The target is a four helix bundle protein.

Target sequence: MTTINKFEKLEIWQEAQLLAKEIHLISKETELKTNFRFKEQIKSSSGSMMDNIAEGFETDGNIEFGQFLSIAKGSVGKCRSQIYRLYDYEYISEDKFVELKNKYENLSDRIIKNFIAYLNKKDFKGTNFQ

Starting nanobody sequence: QVQLVESGGGLVQAGGSLRLSCAASGSITGIIFMGWYRQAPGKQRELVAAILFSGLLIYGDFVKGRFTISRGNAKNTVYLQMNSLSVEDTAVYYCAAFAKDASGRDRLYWGQGTQVTVSS

Predicted starting complex, target first:
Amino acid sequence: MTTINKFEKLEIWQEAQLLAKEIHLISKETELKTNFRFKEQIKSSSGSMMDNIAEGFETDGNIEFGQFLSIAKGSVGKCRSQIYRLYDYEYISEDKFVELKNKYENLSDRIIKNFIAYLNKKDFKGTNFQ
Amino acid sequence: QVQLVESGGGLVQAGGSLRLSCAASGSITGIIFMGWYRQAPGKQRELVAAILFSGLLIYGDFVKGRFTISRGNAKNTVYLQMNSLSVEDTAVYYCAAFAKDASGRDRLYWGQGTQVTVSS
Repeated sequence: MTTINKFEKLEIWQEAQLLAKEIHLISKETELKTNFRFKEQIKSSSGSMMDNIAEGFETDGNIEFGQFLSIAKGSVGKCRSQIYRLYDYEYISEDKFVELKNKYENLSDRIIKNFIAYLNKKDFKGTNFQ
Repeated sequence: QVQLVESGGGLVQAGGSLRLSCAASGSITGIIFMGWYRQAPGKQRELVAAILFSGLLIYGDFVKGRFTISRGNAKNTVYLQMNSLSVEDTAVYYCAAFAKDASGRDRLYWGQGTQVTVSS
């Protein structure tokens, strides 16, 4: 019996964390570092993705959880759009672009999968998901 | 407004097959997933199958390869092919869709359900 009582144990949060770290490295190691406004936009978006998943986990009630996961999915979509700009501005290679695009698409699907499972069991992590 | 209309339920003998259909009517946009849940008397609702807009398929553990979900060409219709049915599959089967409402917010829609009865 596995009880998830901390958002750090959520795989969708862990994947969001890894993606945010990749964006951080890109912002330091590519020409993105000199594009100040875009750099701040994409760092904010990648951080919001993590934060919205965590906030959804900490929120009581099944309707509110669904709303926070929908917001997190929107943040993932925003990040995916920004990855196209990283590629179009030639800050990342085609291989890195394809890699990141696929990772964000997979994360979006996994967020939806978590919501589908939540509707079935009503008890995603025990007492916080009613 | 979006309405989900199920069809294809009925009475079937054990070992038999049924094909359920669900069509979303009205102006449906932003579909995130469509799928099927079921509820038998005295039991909680459980996922049977879902298909995400991306094409990813998800099945409940009890399906064990017996059921197949598919999507129509217009992508506002889903089908559930149910094979090797047993008495334990007797339930009301509900179509579900997670899609945008008129205000642009994600909303879960449910059909009225179609009865599937499996006789021994």

Every structure and binding effect described here is a computed prediction, not a measurement.

The first trial makes p.Ile32Leu in the binder's CDR1 loop (numbering runs sequentially along each chain), where isoleucine rests against target Lys73 and Ile112. The p.Ile32Leu form of the binder is predicted to grip the target less tightly. The variant has no reliable modelled pose, but since leucine is just as large and similarly hydrophobic, side-chain shape probably matters here.

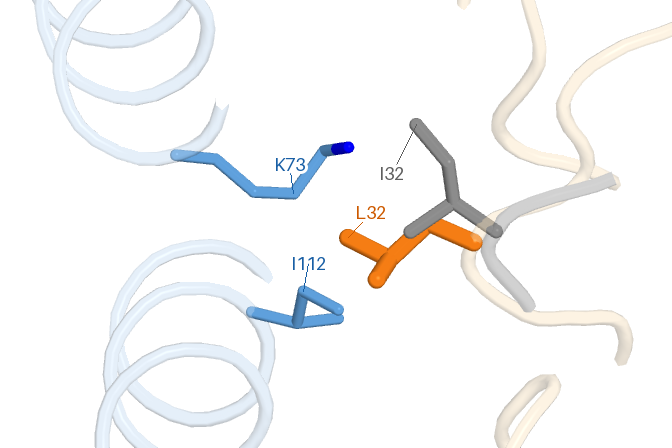
The p.Ile32Leu variant laid onto the earlier pose, with the old side chain gray, the new one orange, and target Lys73 and Ile112 blue. Each close-up shows one of several predicted models, with close polar atoms joined by dashes; the text counts only contacts that most of the models share.

Working again from the starting design, the next trial makes p.Asp106Thr in CDR3. The aspartate touches target Ser70 and hydrogen-bonds to it. Incorporating p.Asp106Thr is expected to boost affinity, and it is carried forward. Threonine keeps both interactions, while binder Phe98 gains a contact with target Gly66. A compact, neutral side chain may fit this helix better, as it costs less to shield from water than a charged one.

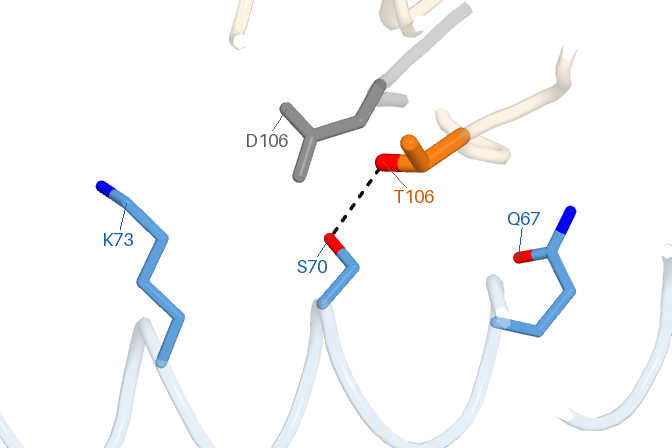
The p.Asp106Thr substitution beside target Gln67, Ser70 and Lys73.

The same loop then receives p.Arg105His + p.Thr106Gln. Binder Arg105 only grazes target Gln67, while Thr106 sits against Ser70. Here is the call for this pair: predicted binding is down. His105 finds no lasting partner, and Gln106 keeps the hydrogen bond to Ser70 but loses the packing, although binder Trp110 now meets target Leu119. Glutamine may be too long for a snug fit, but either substitution could be responsible.

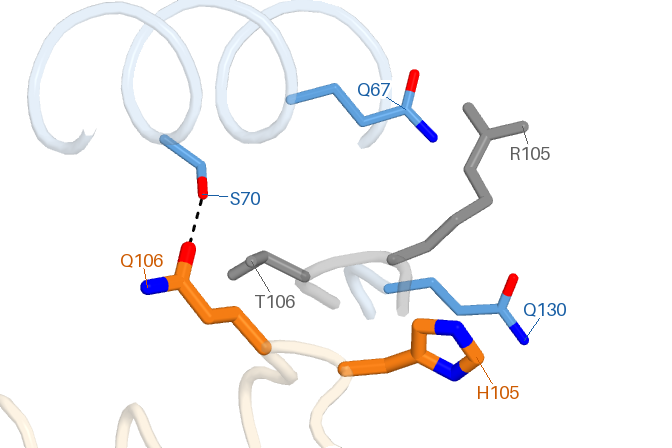
The p.Arg105His + p.Thr106Gln pair with target Gln67, Ser70 and Gln130.

Next comes p.Ala99Gly + p.Thr106Asp, which trims a CDR3 alanine with no steady target contact and puts aspartate back opposite target Ser70. This form of the binder is modelled to grip less tightly than the best design so far. Its placement is too uncertain to read contacts from. The result agrees with the earlier preference for threonine, and glycine may also loosen the loop.

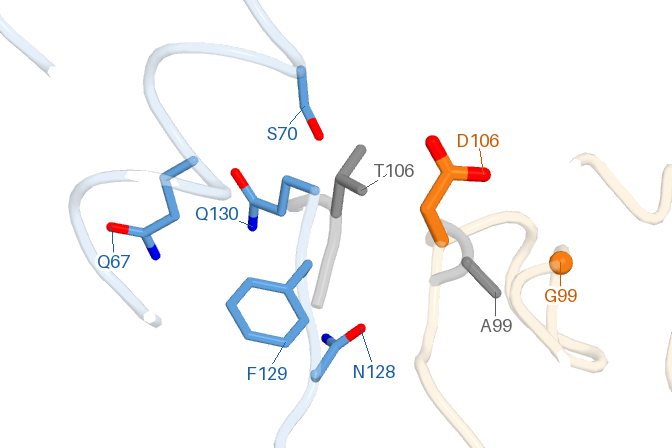
The p.Ala99Gly + p.Thr106Asp pair with target Gln67, Ser70, Asn128, Phe129 and Gln130.

Back in CDR1, p.Ile32Thr replaces the isoleucine that lies against target Lys73 and Ile112. Incorporating it is predicted to reduce affinity sharply, and no dependable pose emerges. Threonine branches like isoleucine but is smaller and polar. Taken with the leucine trial, this suggests that the site needs both isoleucine's shape and its hydrophobic bulk.

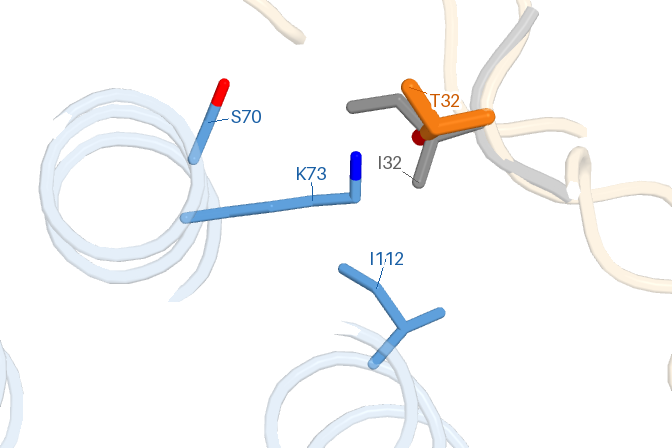
The p.Ile32Thr variant laid onto the earlier pose, near target Ser70, Lys73 and Ile112.

One position along, p.Phe33Tyr adds a hydroxyl to a binder ring that touches target Ile112, Phe115 and Ile116. The call for p.Phe33Tyr is that computed binding is down. The variant cannot be placed with confidence, but a plausible cost is pushing a polar group into an oily patch without a hydrogen-bond partner.

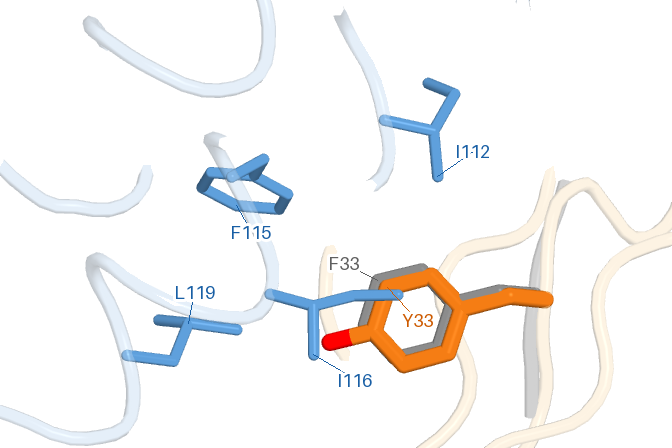
The p.Phe33Tyr substitution among target Ile112, Phe115, Ile116 and Leu119.

The following trial makes p.Ile58Met + p.Phe98Trp. In CDR2, Ile58 leans on target Lys113, and in CDR3, Phe98 meets target Gly66, Ser70 and Phe115. This form of the binder is predicted to grip the target more tightly, and it becomes the best design so far. Both positions keep their partners, with Met58 also reaching target Ile116 and Trp98 adding Leu69 and Ile112. The broader ring and the flexible methionine probably cover the hydrophobic surface more fully, though the trial cannot divide the credit.

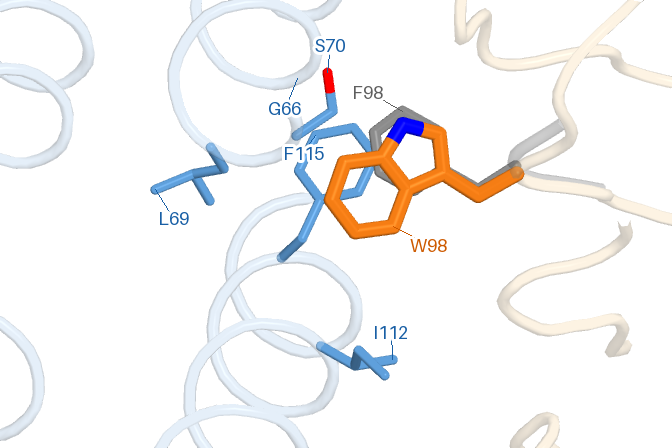
The p.Phe98Trp substitution with target Gly66, Leu69, Ser70, Ile112 and Phe115.

On that background, p.Leu52Val + p.Leu108Gly changes two binder leucines. Leu52 in CDR2 contacts target Ile112 and Ile116, and Leu108 in CDR3 contacts Phe115 and Leu119. Incorporating the pair is expected to reduce affinity greatly. There is no trustworthy pose to inspect, but both substitutions remove carbon from the hydrophobic interface, and either could leave a gap.

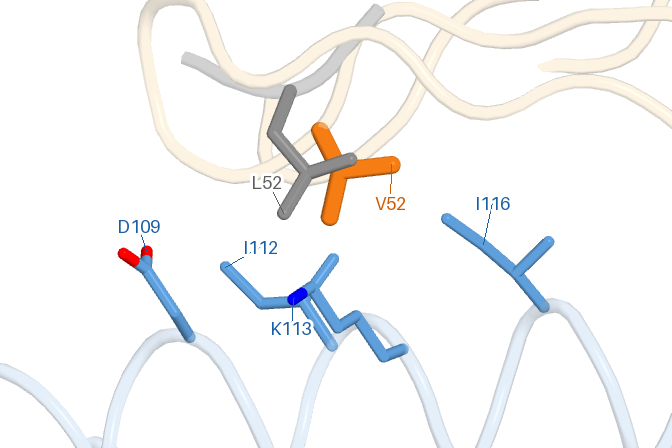
The p.Leu52Val substitution laid onto the earlier pose, with target Asp109, Ile112, Lys113 and Ile116.

In p.Phe33Leu + p.Leu52Tyr, both of the binder residues being replaced press on target Ile112 and Ile116. Here the call is that predicted binding is far down. This variant also lacks a convincing pose. Leucine may not fill the space of the flat ring at 33, while tyrosine may be too bulky or polar at 52.

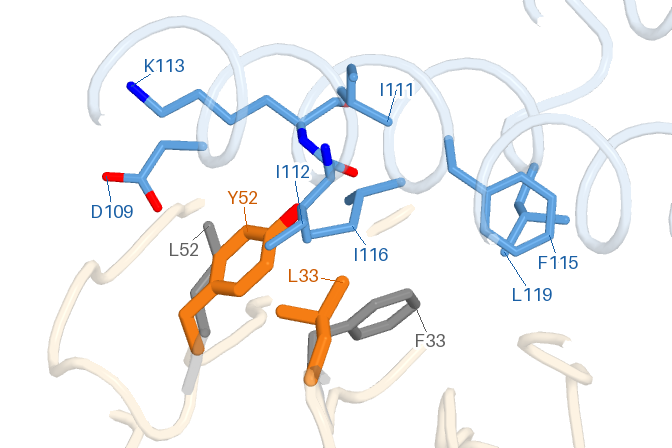
The p.Phe33Leu + p.Leu52Tyr pair laid onto the earlier pose, with target residues including Ile112, Phe115 and Ile116.

The next trial, p.Phe53Ser, changes a CDR2 residue that has no consistent contact with the target. The p.Phe53Ser form is modelled to grip more tightly, so the substitution joins the best design so far. Serine itself only brushes target Ile112. Elsewhere, binder Phe33 gains target Leu119, and the nanobody's framework residues Gln44 and Arg45 meet target Lys121. The local contact does not explain the gain, though losing a bulky ring may let the binder settle differently.

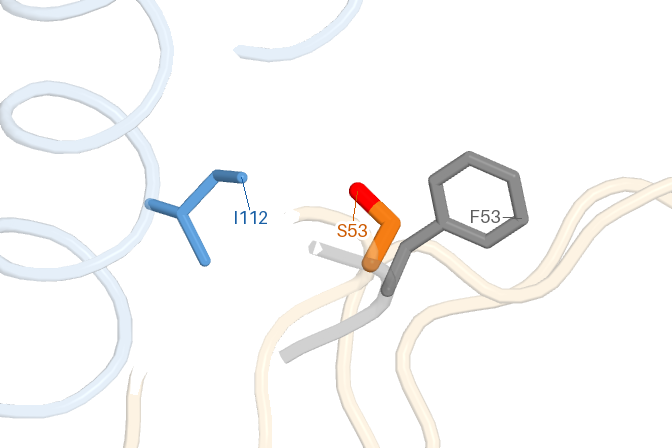
The p.Phe53Ser substitution near target Ile112.

Next door, p.Ser54Arg replaces a binder serine that hydrogen-bonds to target Asp109. Incorporating p.Ser54Arg is predicted to reduce affinity. Arginine forms salt bridges with target Glu105 and Asp109, and binder Trp110 picks up target Phe124. However, binder Gln44 and Arg45 lose their packing against Lys121, as does Leu52 against Asp109. Salt bridges on a protein surface often yield little because they compete with water, and these may not repay the lost contacts.

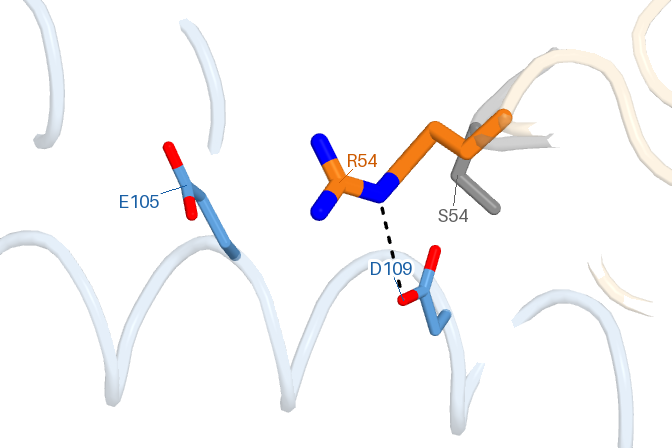
The p.Ser54Arg substitution with target Glu105 and Asp109.

With p.Trp98His, the change falls on the binder ring spanning target Gly66, Leu69, Ser70, Ile112 and Phe115. The call for p.Trp98His is that expected binding is steeply down. No reliable pose is found, but histidine is smaller and more polar, and probably cannot cover this largely nonpolar stretch.

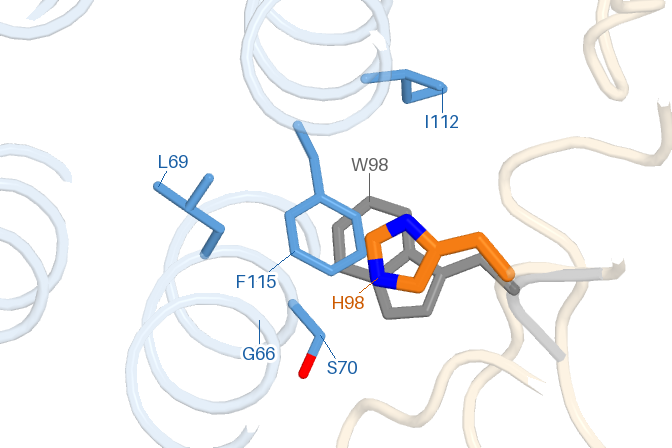
The p.Trp98His variant laid onto the earlier pose, with target Gly66, Leu69, Ser70, Ile112 and Phe115.

Another trial, p.Ser54Asn + p.Trp98Tyr, alters that same tryptophan along with the serine bonded to target Asp109. This form of the binder is predicted to grip far less tightly. Asn54 preserves the hydrogen bond. Tyr98 bonds to the backbone of target Gly66 and still touches Phe115, but gives up Leu69, Ser70 and Ile112. Binder Ile32 loses target Lys73, binder Phe33 trades Ile112 and Leu119 for Phe115, and binder Ala50 gains Ile116. Reduced packing at 98 seems the likelier cause, although asparagine may contribute.

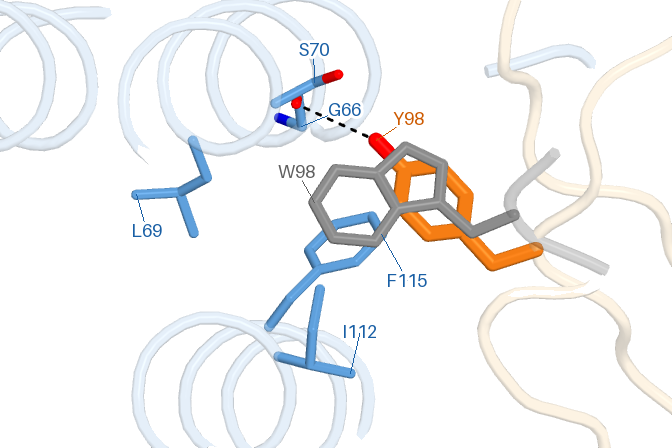
The p.Trp98Tyr substitution with target Gly66, Leu69, Ser70, Ile112 and Phe115.

Then comes p.Leu52Tyr + p.Arg105Tyr. Binder Leu52 nestles against target Asp109, Ile112 and Ile116, whereas Arg105 just skims Gln67. Incorporating both tyrosines is expected to reduce affinity severely, and the pose is left in doubt. Crowding at 52 would fit the earlier result with tyrosine there, but neither trial tests that substitution alone.

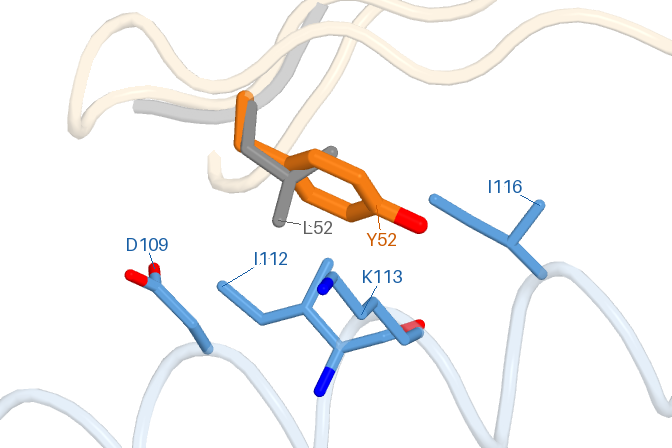
The p.Leu52Tyr substitution laid onto the earlier pose, with target Asp109, Ile112, Lys113 and Ile116.

The p.Met58Tyr trial replaces the binder methionine lying across target Lys113 and Ile116. Here is the call for p.Met58Tyr: modelled binding is down. Tyrosine keeps both partners, yet binder Phe33 loses target Leu119, Gln44 loses its packing on target Lys122, and Leu52 loses target Ile116. A rigid ring may nudge the rest of the interface out of place where methionine can bend to fit.

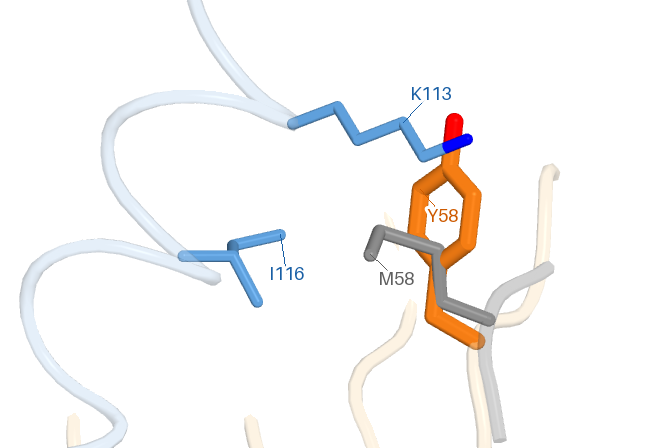
The p.Met58Tyr substitution with target Lys113 and Ile116.

The best design overall carries p.Phe53Ser + p.Ile58Met + p.Phe98Trp + p.Asp106Thr. It is predicted to bind far better than the starting design, with moderate confidence in the modelled interface.

Final sequence: QVQLVESGGGLVQAGGSLRLSCAASGSITGIIFMGWYRQAPGKQRELVAAILSSGLLMYGDFVKGRFTISRGNAKNTVYLQMNSLSVEDTAVYYCAAWAKDASGRTRLYWGQGTQVTVSS

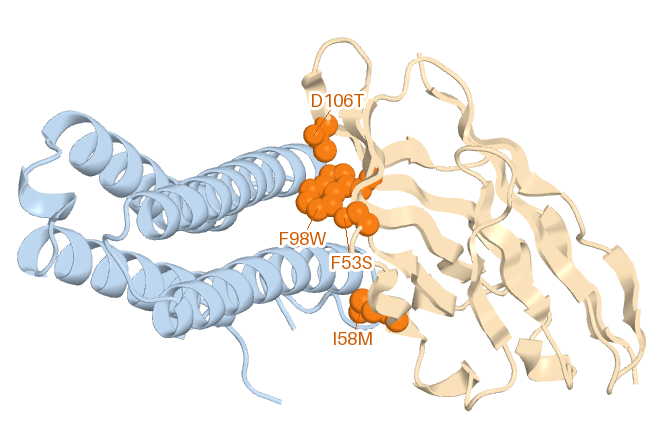
The final complex, with the target pale blue, the binder pale orange and the side chains that differ from the start as orange spheres.

Against this target, the predictions favor close hydrophobic coverage of the helical face formed by Ile112, Phe115, Ile116 and Leu119, extending to Gly66, Leu69, Ser70 and Lys73. On the binder, that means a broad tryptophan at 98, isoleucine at 32, phenylalanine at 33 and a flexible methionine at 58. Leucines at 52 and 108 also appear worth keeping, though the evidence comes from paired substitutions.

Around that core, the predictions prefer small, neutral, polar side chains: threonine at 106 against target Ser70, serine at 54 to bond with target Asp109, and serine at 53. The modelled framework contributes too, with binder Tyr37, Gln44 and Arg45 hydrogen-bonding to the target backbone between Ile116 and Lys122. The changes to avoid are those that shrink the core side chains or make them more polar, put a bulky ring at 52 or 58, or gain a salt bridge or hydrogen bond at the expense of packing.